A Nanobody Against a DUF2513 Domain-Containing Protein from Aliivibrio fischeri

The target is a DUF2513 domain-containing protein from Aliivibrio fischeri, and the binder is a nanobody; residues are numbered sequentially along each chain as shown.

Target sequence: MKGVTVKREIELVRDILFSIEKTDDIKSINTYPLDIVNKHVDLLIEGGFVIKNNYGFDSVFLIDYRLTWNGHEFLDAIRQNEVWSTIKTEFKDASISTIFKVGKELVEGITKKKLEKYIGFES

Starting nanobody sequence: DVQLVESGGGLVQPGGSLRLSCAASGDISIFRVMGWYRQAPGKQRELVATILKSGNTGYADSVKGRFTISRDNAKNTVYLQMNSLRPEDTAVYYCNAIRVYYYRPDEDYWGQGTLVTVSS

Every structure and every binding outcome described here is a computed prediction, not a laboratory measurement.

The predicted affinity of the T50D variant, set against the starting design as the reference, comes out far behind. Position 50 lies in CDR2, where the binder's threonine makes only light contact with F57 and L62 in a loop of the target. With aspartate there, the model no longer settles on a reliable placement, so no new contacts can be read. A likely reason is that a short, negatively charged side chain gains little beside these two apolar residues. The starting design remains the reference.

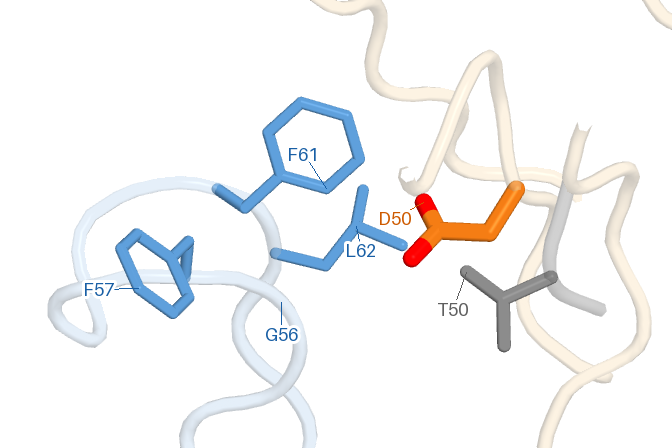
T50D in close-up, with the old side chain in gray, the new one in orange and target residues G56, F57, F61 and L62 in blue. The close-ups each come from a single predicted structure, whose polar contacts are dashed; the text counts only contacts that most of the models share.

The likely effect of V33W, in CDR1, is that binding gets weaker than in the reference. The binder's V33 is a small apolar residue resting against the target's Y55. Tryptophan is also apolar, and aromatic like Y55, but it is far larger, and the model gives no dependable position for it. The prediction is consistent with a space that suits valine and is too tight for a bulky ring system, though without a clear pose this stays an inference. The reference is unchanged.

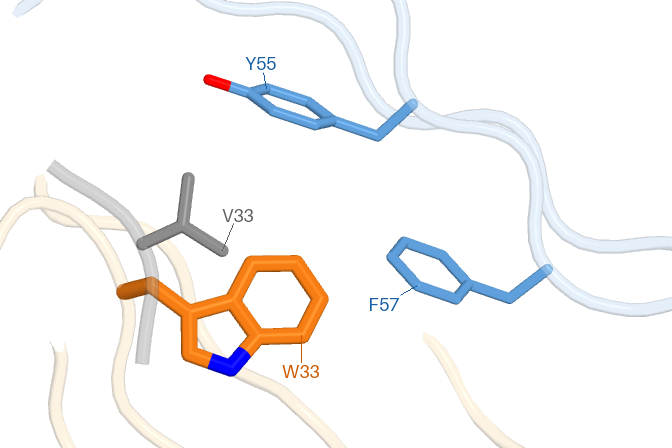
V33W in close-up, with target residues Y55 and F57.

The binder is altered by L52P, in CDR2. Its predicted grip on the target is thereby greatly loosened. In the reference, L52 sits in the middle of the contact surface, touching the target's Y55 and L62 in a loop and D64 in a strand. Proline is apolar too, but it is smaller and more rigid, and the model cannot place it with confidence. The loss probably reflects the leucine side chain's contacts, which proline is poorly shaped to replace. The design is set aside and the starting design stays the reference.

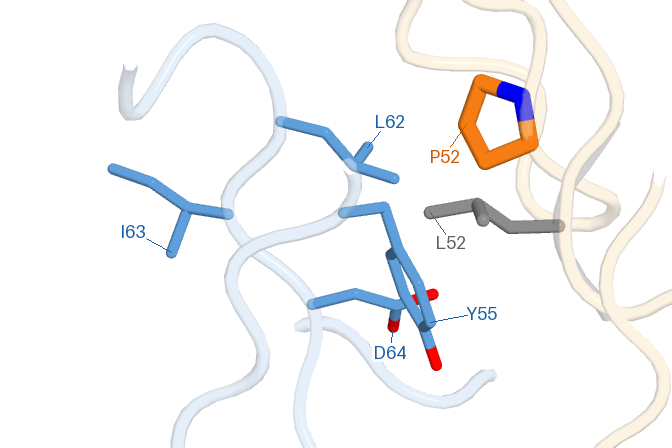
L52P in close-up, with target residues Y55, L62, I63 and D64.

Carrying T57D + Y102M, the complex with the target is predicted to be more stable than the reference. Residue 57 is in CDR2 and grazes the target's L62 both as threonine and as aspartate. Residue 102 is in CDR3: the tyrosine lies against the target's T68 and H72 and hydrogen-bonds to H72, whereas the methionine has only slight contact with I51 and R66. Elsewhere, the binder's R32 gains a hydrogen bond to Y55, V33 reaches F57 and L47 reaches V60, while R32 loses its packing against R66 and D61 its backbone hydrogen bond to D58. The gain may come from this resettling over the apolar loop, but the two edits arrive together and neither can be credited alone. Both are carried forward in the new reference.

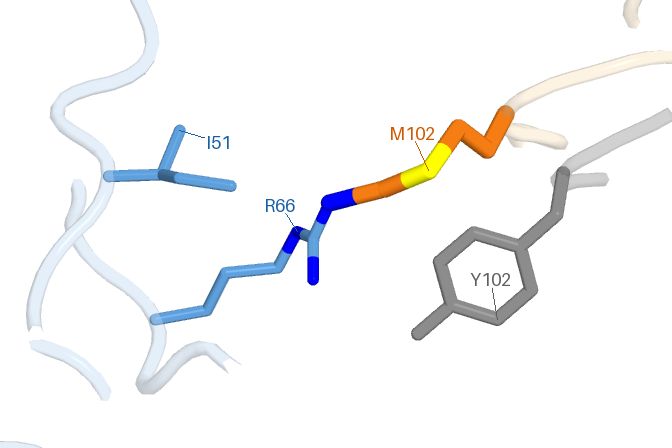
Y102M in close-up, the old binder laid onto the new pose, with target residues I51 and R66.

The predicted outcome of S54D is a severe loss of binding to the target. The binder's S54, in CDR2, lightly touches the target's T23, D24 and D64. Two of those three neighbors are acidic, and D25 is close at hand. Replacing a small neutral side chain with a negatively charged one probably sets like charge against like, and the model finds no convincing placement for the new residue. The reference keeps its serine.

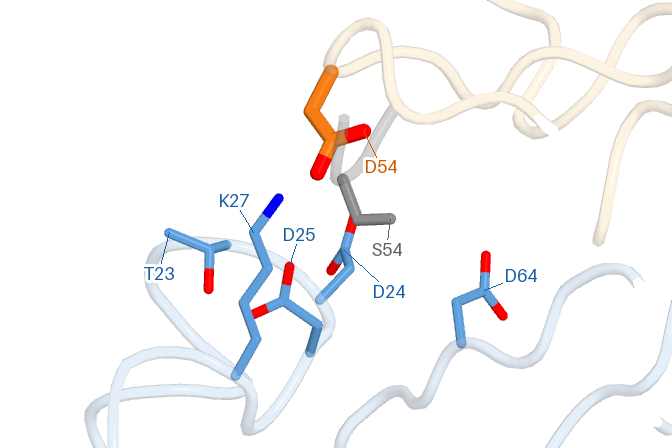
S54D in close-up, with target residues T23, D24, D25, K27 and D64.

Once D57L is introduced, the binder becomes, by prediction, a much weaker binder. This edit acts on the CDR2 aspartate brought in with Y102M, whose one noted contact is a slight one with the target's L62. Leucine might be expected to suit an apolar neighbor, yet its position in the model is too uncertain to interpret. The contacts do not explain so large a drop. Aspartate stays at position 57 in the reference.

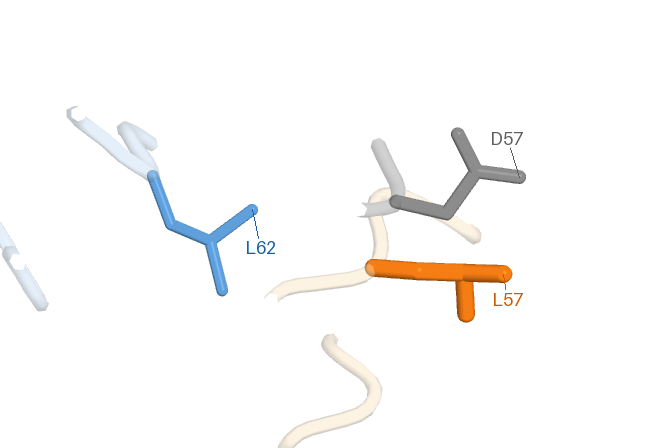
D57L in close-up, with target residue L62.

The predicted affinity of the G58R variant, set against the reference, comes out far behind. G58, at the end of CDR2, has no side chain and lies close to V60 and L62 in the target's loop, touching them only lightly. Arginine brings a long, positively charged side chain to the same spot, and the model offers no trustworthy pose for it. The simplest inference is one of size: where glycine fits near the target, there may be no room for so much more. The reference stands.

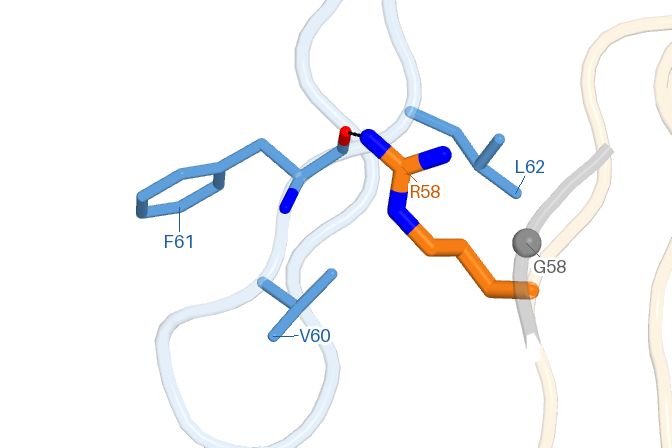
G58R in close-up, with target residues V60, F61 and L62.

The likely effect of L52G + N56S is that binding gets much weaker. Both residues are in CDR2. In the reference, L52 rests against the target's Y55, L62 and D64, while N56 hydrogen-bonds to the side chains of D25 and K27 and to the backbone of I63. Glycine removes the leucine side chain altogether, and serine is shorter than asparagine. Neither new residue is placed confidently. Lost apolar contact and lost hydrogen bonding could both contribute, and this design cannot separate them. The reference retains L52 and N56.

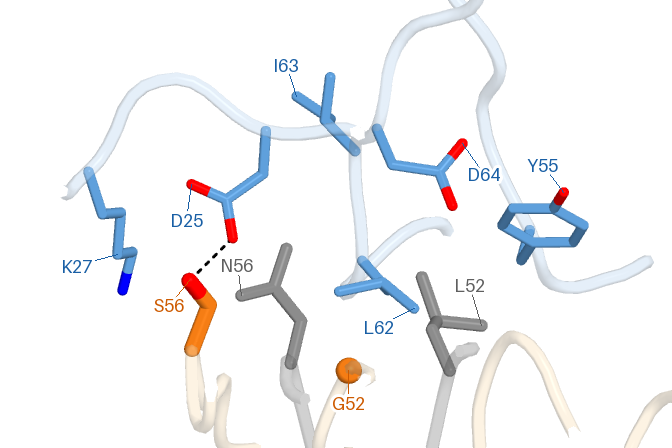
L52G and N56S in close-up, with target residues D25, K27, Y55, L62, I63 and D64.

The binder is altered by L52F. Its predicted grip on the target is thereby greatly loosened. This edit keeps position 52 apolar but exchanges leucine for a larger, flat aromatic ring. The leucine's neighbors on the target are again Y55, L62 and D64, and the model finds no settled arrangement in which phenylalanine takes over those contacts. Apolar character alone therefore seems insufficient here, and the size and shape of leucine may matter as well. The reference is not changed.

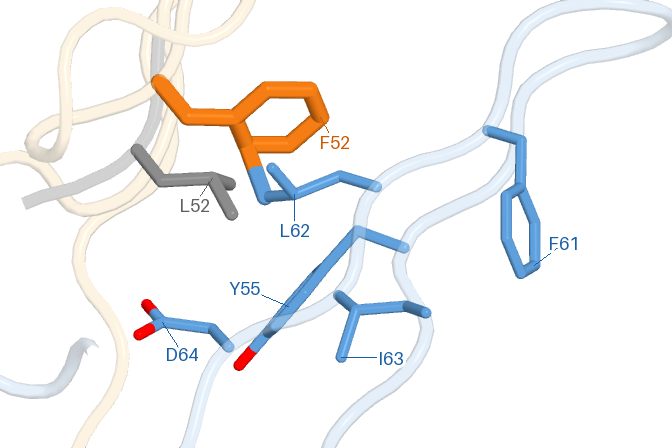
L52F in close-up, with target residues Y55, F61, L62, I63 and D64.

Carrying S54N, the complex with the target is predicted to be more stable than the reference. The CDR2 serine only brushes T23, D24 and D64 on the target. The asparagine hydrogen-bonds to the backbone of D24 and of I63 and to the side chain of D25, and it lies against both D24 and D25. Around it, the binder's R32 packs against R66 once more, despite their like charges, and L52 adds contact with I63; N56 gives up its hydrogen bond to D25. A plausible reason for the gain is that asparagine is polar enough to bond with this acidic stretch without adding negative charge. S54N is carried forward.

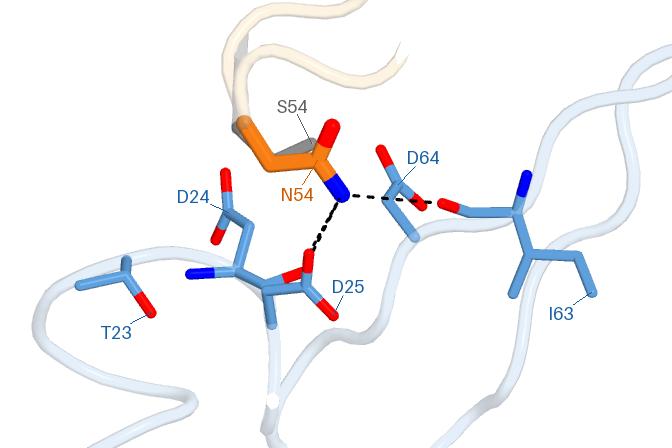
S54N in close-up, with target residues T23, D24, D25, I63 and D64.

The predicted outcome of L52R is a severe loss of binding to the target. In the current reference the binder's L52 contacts Y55, L62, I63 and D64, a mostly apolar set. Arginine could in principle pair with the negative charge of D64, but the model shows no dependable pose in which it does so. The likely cost is that a long, charged side chain replaces a compact apolar one among Y55, L62 and I63. Leucine remains in the reference.

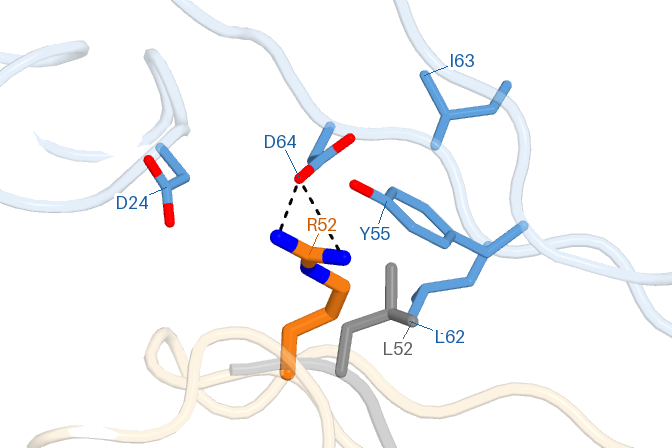
L52R in close-up, with target residues D24, Y55, L62, I63 and D64.

Once T50R is introduced, the binder becomes, by prediction, a tighter binder. The CDR2 threonine it replaces lies against the target's F57 and V60. The arginine hydrogen-bonds to the backbone of Y55 and packs against F57 and L62. Elsewhere, N56 recovers its hydrogen bond to D25 and D61 its backbone hydrogen bond to D58, while V33 loses F57, L47 loses V60 and N54 loses its packing against D25. Arginine is charged, as aspartate is, but its longer side chain can probably cover the apolar loop and still form a hydrogen bond. T50R joins the reference.

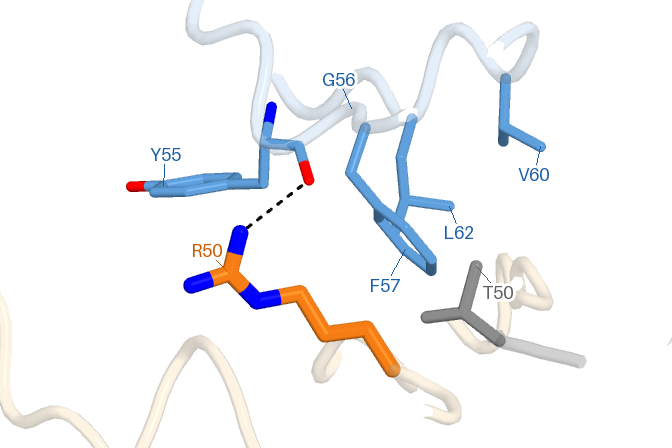
T50R in close-up, with target residues Y55, G56, F57, V60 and L62.

The predicted affinity of the D108Q variant, set against the reference, comes out about even. D108 is in CDR3 and has no lasting contact with the target, and neither does the glutamine that replaces it. The edit removes a negative charge, but with no target residue nearby to feel the change, a neutral result is unsurprising. The reference keeps its aspartate.

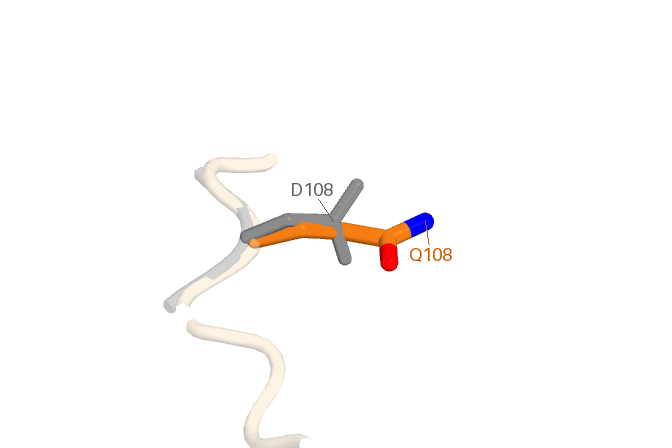
D108Q in close-up, where no target residue is near enough to be drawn.

The likely effect of D57I + Y103D is that binding gets neither stronger nor weaker. In CDR2, isoleucine makes the same slight contact with the target's L62 as the aspartate before it. In CDR3, residue 103 has no steady contact with the target as tyrosine or as aspartate. Elsewhere, the binder's L52 loses its packing against D64. Isoleucine is tolerated here although leucine at position 57 fares badly in an earlier reference; the contacts do not say why, and the accompanying edit and changed background blur the comparison. Neither edit is carried forward.

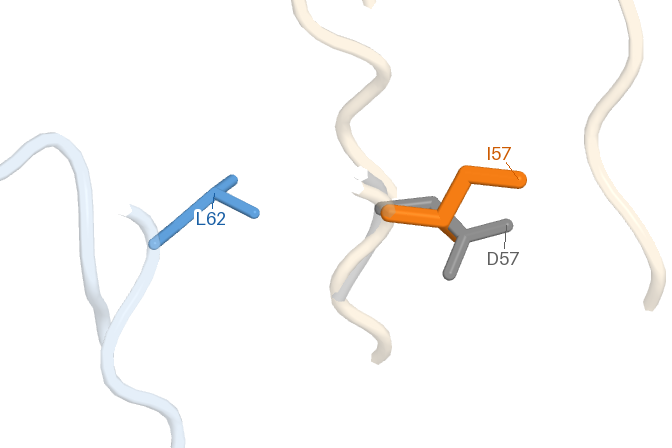
D57I in close-up, with target residue L62.

The binder is altered by Y103D + D108Q, both in CDR3. Its predicted grip on the target is thereby kept about as it was. Neither position touches the target steadily before or after the change. One edit adds a negative charge and the other removes one, yet both lie away from the interface, which probably accounts for the small effect. The reference is retained.

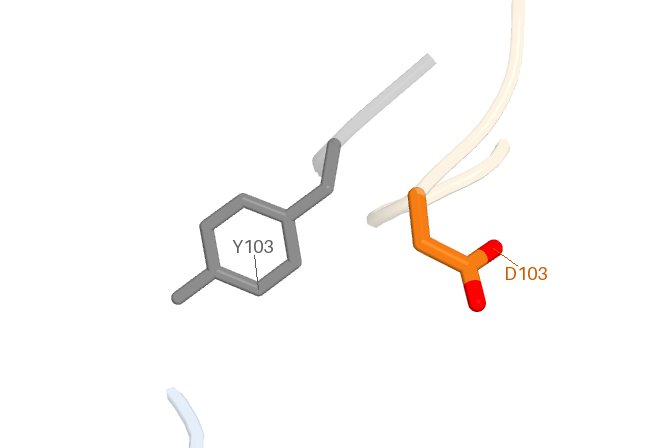
Y103D in close-up, where no target residue is near enough to be drawn.

Carrying L52P, the complex with the target is predicted to be far less stable than the reference. This is the earlier proline edit, now tried alongside R50 and N54. The leucine it removes touches the target's Y55, L62, I63 and D64, and proline again has no reliable placement. The added contacts of R50 and N54 evidently do not make up for the change in the model, which suggests that leucine's role is not easily covered by its neighbors. The reference stands.

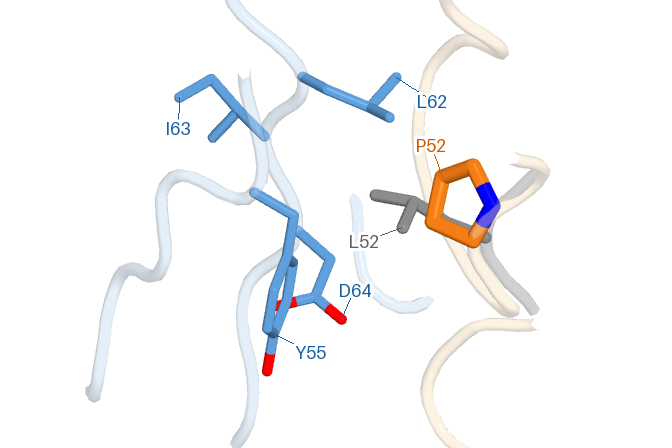
L52P in close-up, the variant laid onto the earlier design's pose, with target residues Y55, L62, I63 and D64.

The best design overall carries T50R, S54N, T57D and Y102M, and its binding is predicted to be far better than that of the starting design, with moderate confidence in the modelled interface.

Best nanobody sequence: DVQLVESGGGLVQPGGSLRLSCAASGDISIFRVMGWYRQAPGKQRELVARILKNGNDGYADSVKGRFTISRDNAKNTVYLQMNSLRPEDTAVYYCNAIRVYMYRPDEDYWGQGTLVTVSS

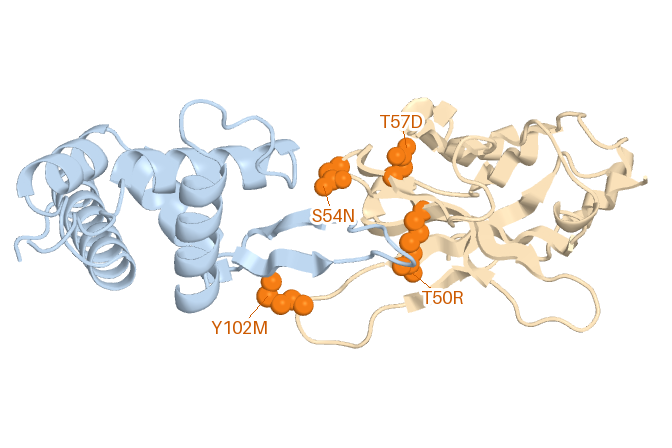
The whole complex, with the target in pale blue, the binder in pale orange and the side chains that differ from the start as orange spheres.

What this target wants, as far as the predictions show, is a CDR2 that joins apolar contact to well-placed polar groups. Position 52 carries the center: they favor leucine against Y55, L62, I63 and D64, and disfavor proline, phenylalanine and arginine, as well as glycine when paired with N56S. At position 50 they favor a long arginine over threonine, and disfavor aspartate. At position 54, beside the target's acidic D24, D25 and D64, they favor neutral, hydrogen-bonding asparagine and warn against aspartate. In CDR1, R32 forms salt bridges with D24 and D64, so a positive charge looks suited there, though no edit tests it. Bulk appears unwelcome at positions 33 and 58, where tryptophan and arginine lose.

Other lessons are less certain. T57D and Y102M help as a pair, with no way to divide the credit, and position 57 rejects leucine yet tolerates isoleucine in another setting. N56 makes several hydrogen bonds and seems worth keeping, but is never changed alone. Positions 103 and 108 have little influence in the later designs, so the predictions favor spending effort on CDR2 instead.